# A nanobody against a Flavobacteriales acyl carrier protein

The target is an acyl carrier protein from unclassified Flavobacteriales.

Target sequence: MEGLFQQIQELMREVFENKQLIITNETSAKEIAEWNSLNHVLFIAAIEKKFNVSFTLDEMISFANVGDIVTCLKTKI

Starting nanobody, numbered sequentially along its chain: QVQLQESGGGLVQAGGSLRLSCAASGRIPKRGPDGWFRQAPGKEREFVAAITGSGKVTKYVDSVKGRFTISRDNSKNTVYLEMNSLKPEDTAVYYCGAEVYDRRSGNGKSSHEYWGQGTQVTVSS

Predicted structure:
Amino acid sequence: MEGLFQQIQELMREVFENKQLIITNETSAKEIAEWNSLNHVLFIAAIEKKFNVSFTLDEMISFANVGDIVTCLKTKI
Amino acid sequence: QVQLQESGGGLVQAGGSLRLSCAASGRIPKRGPDGWFRQAPGKEREFVAAITGSGKVTKYVDSVKGRFTISRDNSKNTVYLEMNSLKPEDTAVYYCGAEVYDRRSGNGKSSHEYWGQGTQVTVSS
């Protein structure tokens, strides 16, 4: 089974339309030009759909990096 | 650089429908996501809907879910907002916002944000 982290990377590649993206837990919007406000909302929406979960607004605005998103996602699956 | 032009606004009775268009022109290095926003008199601009550059992922504000549909036609560089079951509360100037990337990934620079001039939507009771 493909790991959770790899699945998140593939979603980010799809949403941001950048197949070369490589992420770590520390990866943030500072390193990725495509990670703007609109794509953040759309990336979170893609995760919600893929895993059938919901994030609150407070959770969405609190995410500082990929690791925060993955940690929060784990509490919901 | 990039110019956005909204069209399709107008006056409609409650329960009616409108389709907004946002055509992009000019130099577009790399098209990113697009969004629709609206601003009623005396209020701040609020998010309505967004769509990825590919068109595969969308997001809506809760108040319009099931009534509005965002879509895009990349061959025409145009984004649409189909608005059905319109309510007086939907009355606002609707703005198209687009993000355009000025560099390849790995540079760390943010995208550039572009806005149209707005199109008025008025929903009478």

All structures and binding outcomes here are computed predictions, and none has been measured.

## CDR2 and CDR1, from target Leu42 to Glu17

The first design makes the substitution Ile51→Met in the binder's CDR2, where isoleucine only grazes target Leu42. Predicted binding is essentially unchanged, and Ile51 stays. Methionine makes the same marginal contact, which probably explains the indifference.

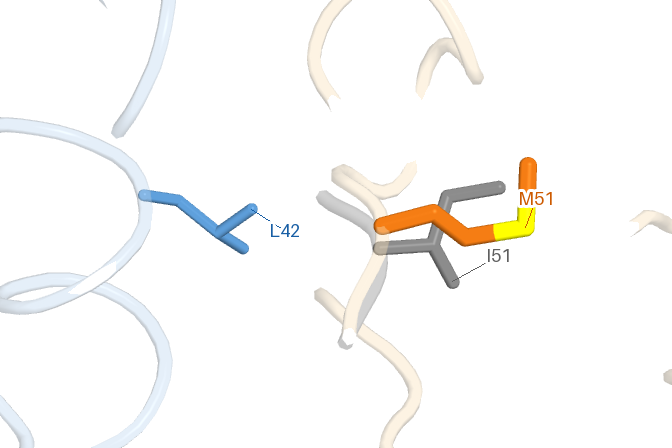
Ile51→Met beside target Leu42, with the old side chain gray, the new one orange and the target's residues blue. In every panel, a dashed line is a polar contact in that particular model; the text goes by what most predictions agree on, which may be fewer bonds.

Lys59→Trp replaces a lysine that rests against target Val41 and Ala45. It is predicted to leave binding about the same and is not kept. Tryptophan covers the same residues, while binder Phe47 reaches target Leu38 and binder Glu99 hydrogen-bonds to target Ser37. These added contacts bring no evident benefit.

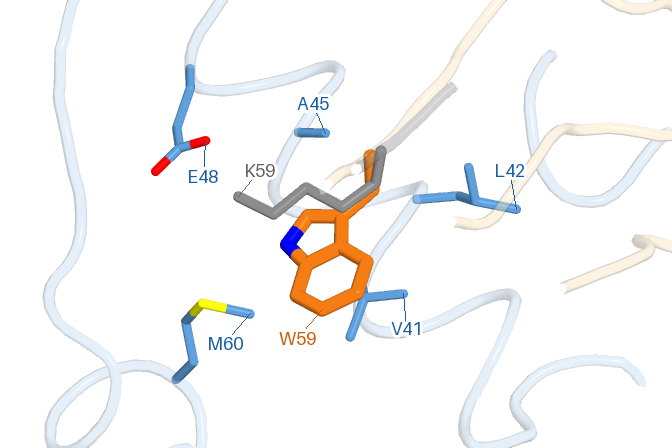
Lys59→Trp with target Val41, Leu42, Ala45, Glu48 and Met60.

In CDR1, Lys30→Arg alters a residue that brushes target Phe16 and Glu17. The substitution is predicted to boost binding, making this the best design so far. Arginine hydrogen-bonds to the backbone of both residues and lies against target Glu34, forming a salt bridge. The charge is unchanged, so the likely advantage is the flat guanidinium group, which can engage acceptors over a wider span than lysine's amine.

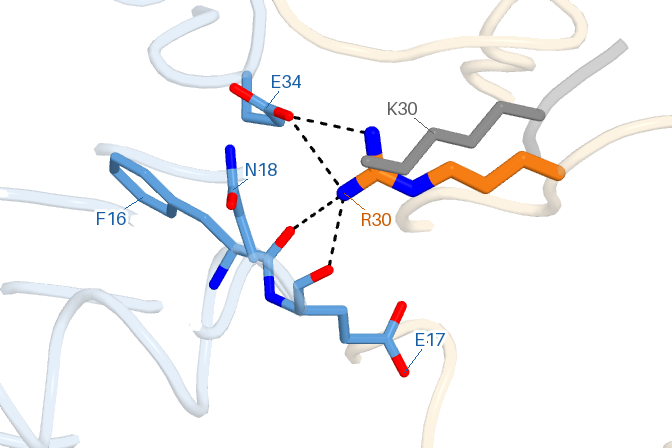
Lys30→Arg with target Phe16, Glu17, Asn18 and Glu34.

Ser54→Arg changes a CDR2 serine that sits against target Glu17 and hydrogen-bonds to it through the binder's backbone. It is predicted to diminish binding sharply, so Ser54 remains. Arginine keeps those contacts and adds a salt bridge to Glu17, and others form elsewhere, although binder Arg30 no longer lies against target Glu34. The contacts do not explain so large a loss; the position may simply accommodate bulk poorly.

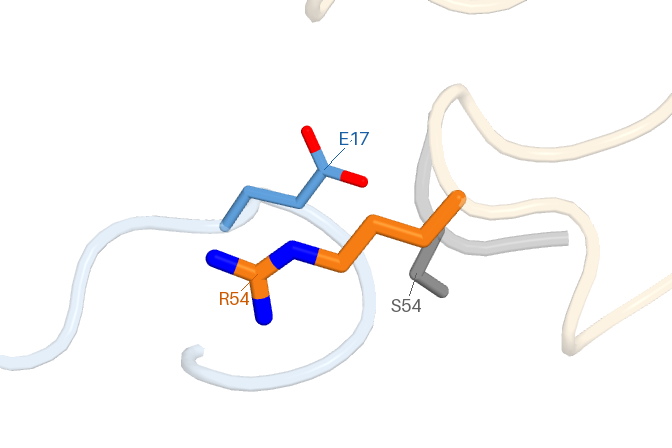
Ser54→Arg beside target Glu17.

The next design combines Ser54→Arg with Pro33→Met, Ala50→Val and Thr58→Ala. Pro33 lies against target Leu38 and Asn39, Ala50 meets target Leu42, and Thr58 skims target Leu42 and Ala45. The set is predicted to diminish binding greatly and is discarded. No reliable bound arrangement emerges. Since Ser54→Arg is unfavorable by itself, the other substitutions cannot be judged.

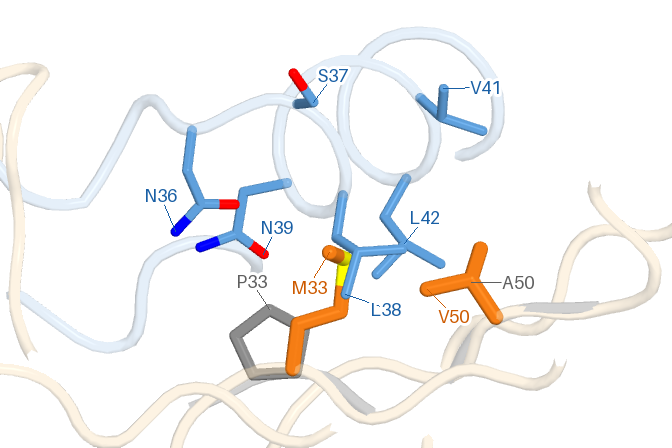
Pro33→Met and Ala50→Val laid onto the earlier design's pose, near target Leu38, Asn39, Val41 and Leu42.

Thr52→Ser removes a methyl group from a residue pressed against target Val15 and Leu42. This is predicted to boost binding, and Ser52 joins Arg30 in the best design so far. Serine makes only light contact with that pair, while binder Lys59 gains a salt bridge to target Glu48. The smaller side chain may let CDR2 settle more comfortably against the target's helices.

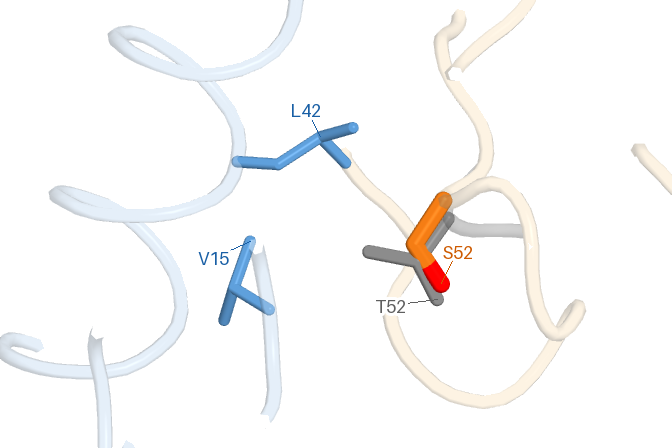
Thr52→Ser with target Val15 and Leu42.

Lys56→Arg replaces a lysine with no lasting target contact. Predicted binding holds level, and the substitution is set aside. Arginine forms a salt bridge with target Glu14, but such a pair may gain little over leaving both charges in water.

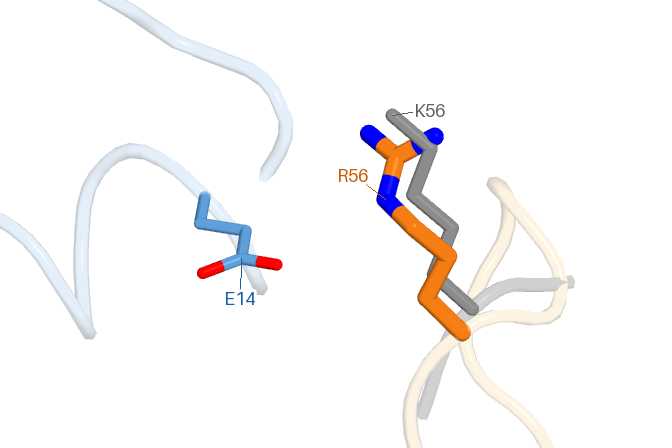
Lys56→Arg beside target Glu14.

## CDR3 and its neighbors, from target Ala33 to Leu42

Ser52→Tyr is paired with Gly108→Asp in CDR3. The serine lightly touches target Val15 and Leu42, while the glycine has no regular partner. Together they are predicted to diminish binding severely, and neither is retained. The complex cannot be modelled with confidence. Crowding by tyrosine would fit the preference for serine over threonine at position 52, but an added negative charge facing an acidic target could also contribute.

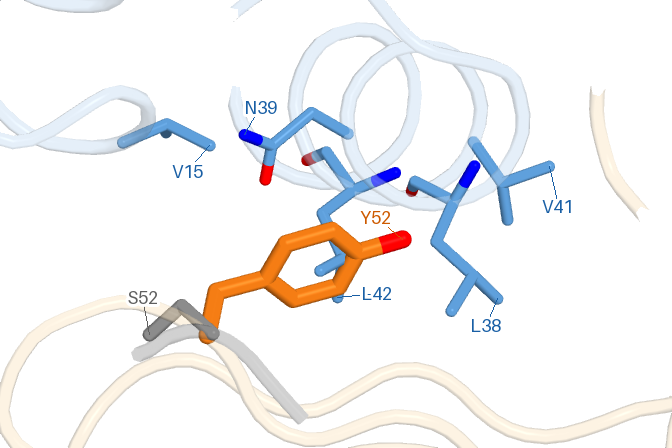
Ser52→Tyr laid onto the earlier design's pose, with target Val15, Leu38, Asn39, Val41 and Leu42.

Ser111→Pro alters a CDR3 residue in faint contact with target Ala33 and Asn36. It is predicted to diminish binding markedly, so serine stays. Proline makes no persistent target contact. Losing so light a touch seems insufficient as a cause, and proline's restricted backbone may distort the loop.

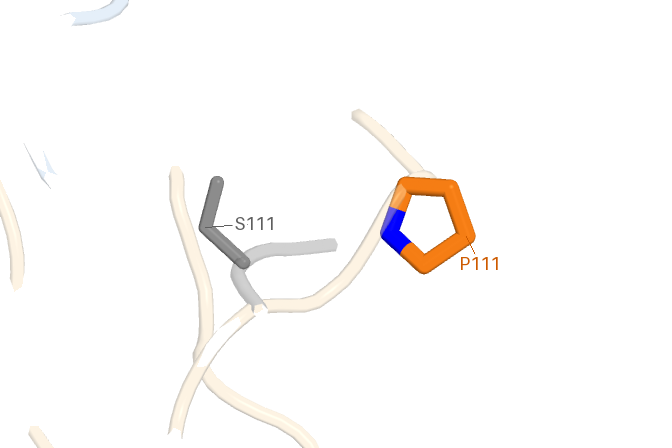
Ser111→Pro, with the old binder laid onto the new pose.

Asp34→Met and Tyr101→Val come together. Binder Asp34 grazes target Leu38, while Tyr101 leans on target Glu34 and hydrogen-bonds to target Asn39. The pair is predicted to boost binding and enters the best design so far.

Met34 still only grazes Leu38, and Val101 fits against target Ala33 and Glu34. Binder Arg31 gains a salt bridge to target Glu17, Val57 meets target Ala46, and Glu99 hydrogen-bonds to the backbone of target Ser37. Meanwhile, Arg30 gives up its backbone hydrogen bonds and its packing against target Glu34. Removing a charge near a leucine may help, as may replacing a bulky ring, but the effects cannot be separated.

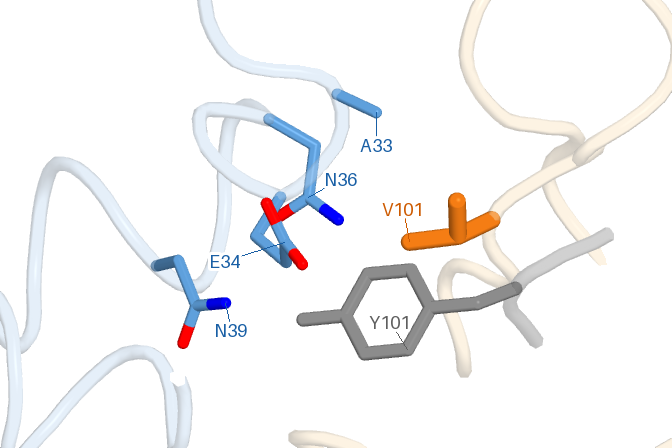
Tyr101→Val with target Ala33, Glu34, Asn36 and Asn39.

Another design introduces Ala50→Leu, Lys56→Arg, Glu99→Gln and Ser105→Pro. Ala50 contacts target Leu42, Lys56 now brushes target Glu14, and Ser105 has no stable contact. Glu99 lies along target Asn36, Ser37 and Leu38, hydrogen-bonding to the backbone of the latter two. The combination is predicted to boost binding, and all four substitutions carry forward.

Leu50 spans the hydrophobic patch of target Leu38, Val41 and Leu42. Gln99 keeps the backbone hydrogen bonds and adds one to the Ser37 side chain. Arg56 pairs with Glu14, Pro105 remains without a partner, and binder Arg30 recovers its lost contacts. Fuller hydrophobic packing and removal of a negative charge are plausible causes, though neither is isolated. Lys56→Arg alone made little difference earlier.

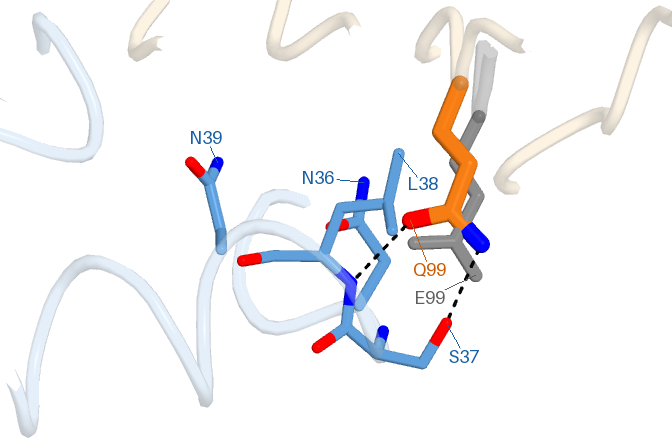
Glu99→Gln with target Asn36, Ser37, Leu38 and Asn39.

## The target's glutamates and hydrophobic patch

Arg31→Gln, Ile51→Thr, Val57→Ser and Arg103→Asn involve all three binding loops. Arg31 and Arg103 form salt bridges with target Glu17 and Glu34, respectively. Ile51 skims target Leu42, and Val57 rests on target Leu42 and Ala46. This design is predicted to diminish binding strongly and is dropped. Both salt bridges vanish, Thr51 and Ser57 make only slight contacts, and binder Arg56 switches from target Glu14 to Glu17. Lost charge pairing and lost hydrophobic contact may both contribute.

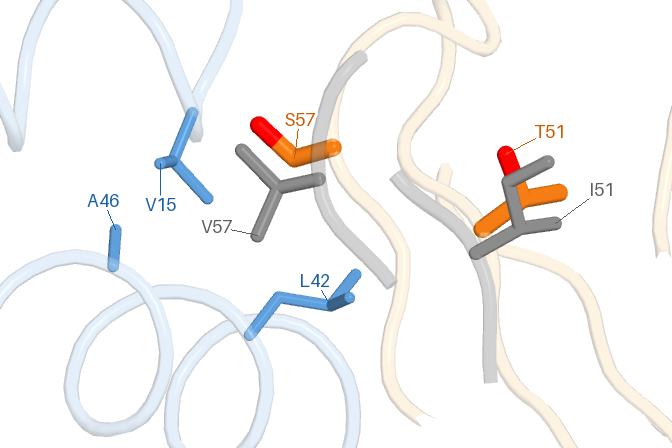
Val57→Ser and Ile51→Thr with target Val15, Leu42 and Ala46.

Ser54→Gln revisits the serine beside target Glu17, which now also hydrogen-bonds to target Glu14. The substitution is predicted to diminish binding and is not adopted. Glutamine preserves the Glu17 contacts but loses the bond to Glu14, and binder Arg31 no longer lies against Glu17. Taken with the arginine result, this suggests that position 54 suits a short side chain.

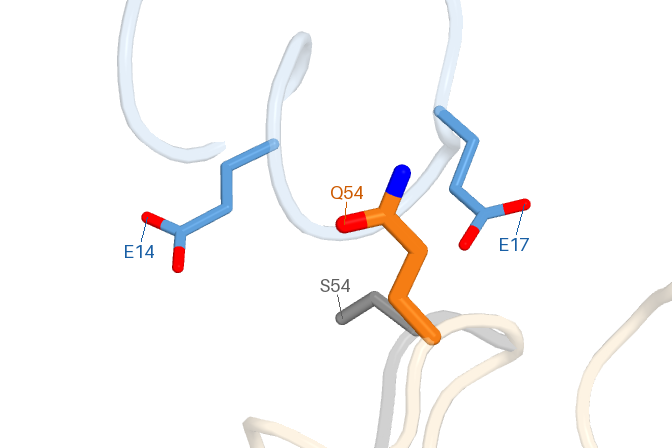
Ser54→Gln with target Glu14 and Glu17.

Gly53→Lys and Arg103→Lys replace a glycine just touching target Glu17 and an arginine paired with target Glu34. They are predicted to diminish binding substantially, leaving the best design so far in place. Lys53 lies against Glu17 and Lys103 maintains the salt bridge, but binder Arg30 loses its backbone hydrogen bonds and its packing on Glu34. A favorable design lost those same contacts earlier, so they are an incomplete explanation. The loop may also need glycine's small size or flexibility.

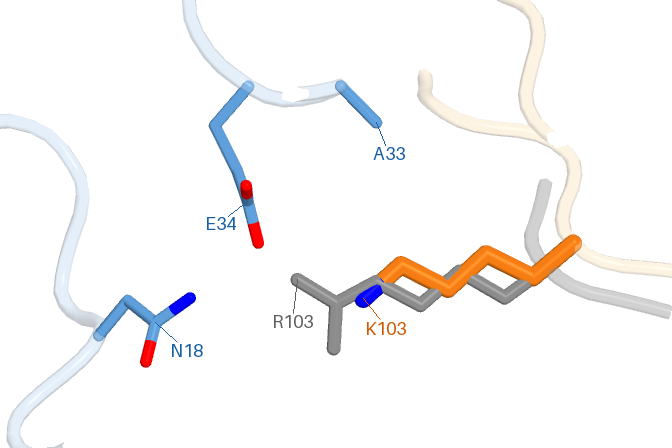
Arg103→Lys with target Asn18, Ala33 and Glu34.

Leu50→Asn, Ile51→Gly, Val57→Ile and Ser111→Tyr form the next design. Leu50 covers target Leu38, Val41 and Leu42, Ile51 grazes Leu42, Val57 contacts target Leu42 and Ala46, and Ser111 now hydrogen-bonds to target Asn36. The set is predicted to diminish binding steeply and is rejected. There is no dependable model of its contacts. A polar amide probably suits the hydrophobic patch poorly, but any of the substitutions could be responsible.

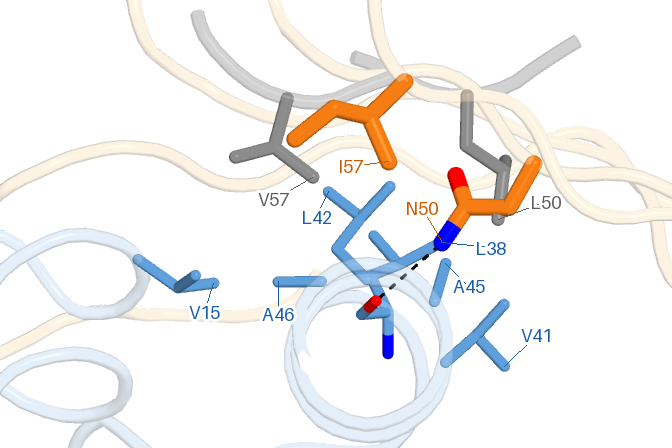
Leu50→Asn and Val57→Ile laid onto the earlier design's pose, near target Leu38, Val41, Leu42 and Ala46.

## CDR3 and CDR1 along the target's loops

Gln99→Tyr replaces the glutamine that contacts target Asn36 and hydrogen-bonds to target Ser37 and Leu38. It is predicted to diminish binding greatly, so Gln99 stays. Tyrosine still lies against Asn36 and Leu38 and bonds to the Ser37 side chain, but the hydrogen bonds to the backbone of Ser37 and Leu38 disappear. Both glutamate and glutamine can make those bonds, which probably help anchor CDR3.

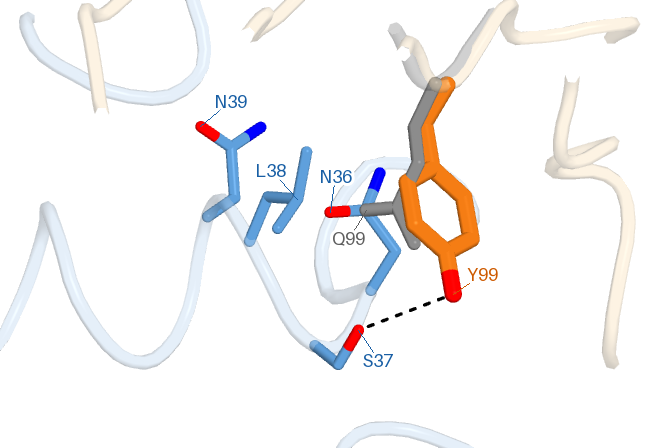
Gln99→Tyr with target Asn36, Ser37, Leu38 and Asn39.

Lys109→Tyr changes a residue resting on target Ala33. Predicted binding scarcely moves, and the lysine is retained. Tyrosine rests on the same alanine, suggesting that either an aliphatic chain or a ring can supply this contact.

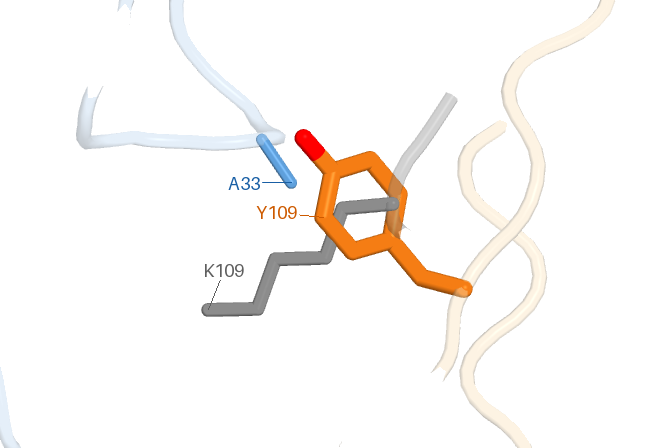
Lys109→Tyr beside target Ala33.

Arg30→Ile, Arg31→Tyr, Met34→Gln and Arg56→Asp are made together. The arginines pair with target Glu34, Glu17 and Glu14, respectively, and Met34 brushes target Leu38. The design is predicted to diminish binding sharply and is not kept. The binder shifts on the target, Ile30 and Tyr31 find no lasting partners, and binder Ser54 loses its hold on Glu17. Asp56 only skims target Lys49. Removing so much positive charge opposite the glutamates is the likely cause, though no single substitution can be blamed.

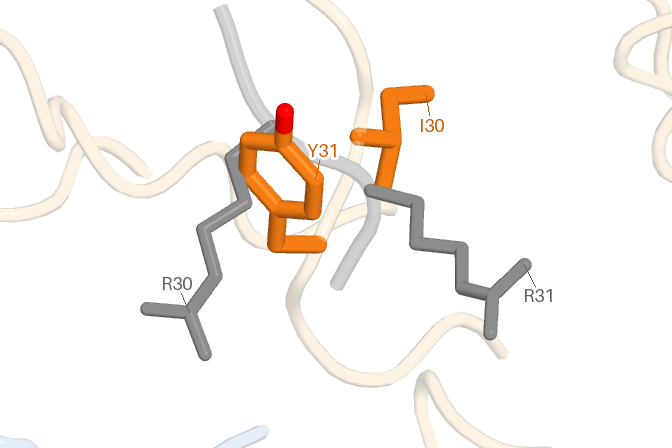
Arg30→Ile and Arg31→Tyr, with the old binder laid onto the new pose.

## The interface as a whole

The best design overall carries Lys30→Arg, Asp34→Met, Ala50→Leu, Thr52→Ser, Lys56→Arg, Glu99→Gln, Tyr101→Val and Ser105→Pro. Together these are predicted to boost binding greatly over the starting nanobody, and the interface is modelled with confidence.

Its sequence: QVQLQESGGGLVQAGGSLRLSCAASGRIPRRGPMGWFRQAPGKEREFVALISGSGRVTKYVDSVKGRFTISRDNSKNTVYLEMNSLKPEDTAVYYCGAQVVDRRPGNGKSSHEYWGQGTQVTVSS

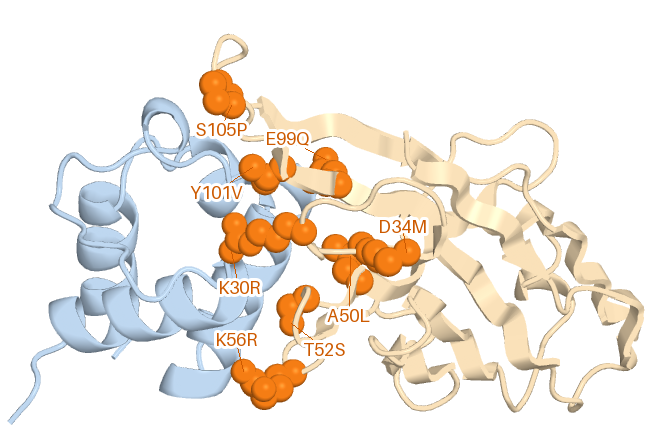
The whole final complex, with the target pale blue, the binder pale orange and the side chains that differ from the start as orange spheres.

The predictions favor a binder that covers the target's Leu38, Val41, Leu42 and Ala46 with nonpolar side chains, here Pro33, Leu50 and Val57, with Val101 against target Ala33 and Glu34. They also favor positive charge opposite the target's glutamates: binder Arg30 and Arg103 at Glu34, Arg31 at Glu17, Arg56 at Glu14 and Lys59 at Glu48. Much of this evidence comes from combined substitutions, and the charges at 56 and 59 show little effect in single ones. The clearest individual preferences are arginine at 30 and a slender polar residue such as glutamine at 99, both reaching the target's backbone, along with small serines at 52 and 54.

The predictions disfavor long side chains at binder position 54, tyrosine at 99 and proline at 111, as well as combinations that strip away the arginines or place polar residues over the hydrophobic patch. An added salt bridge alone does not ensure better predicted binding; it appears to help only where the side chain also fits.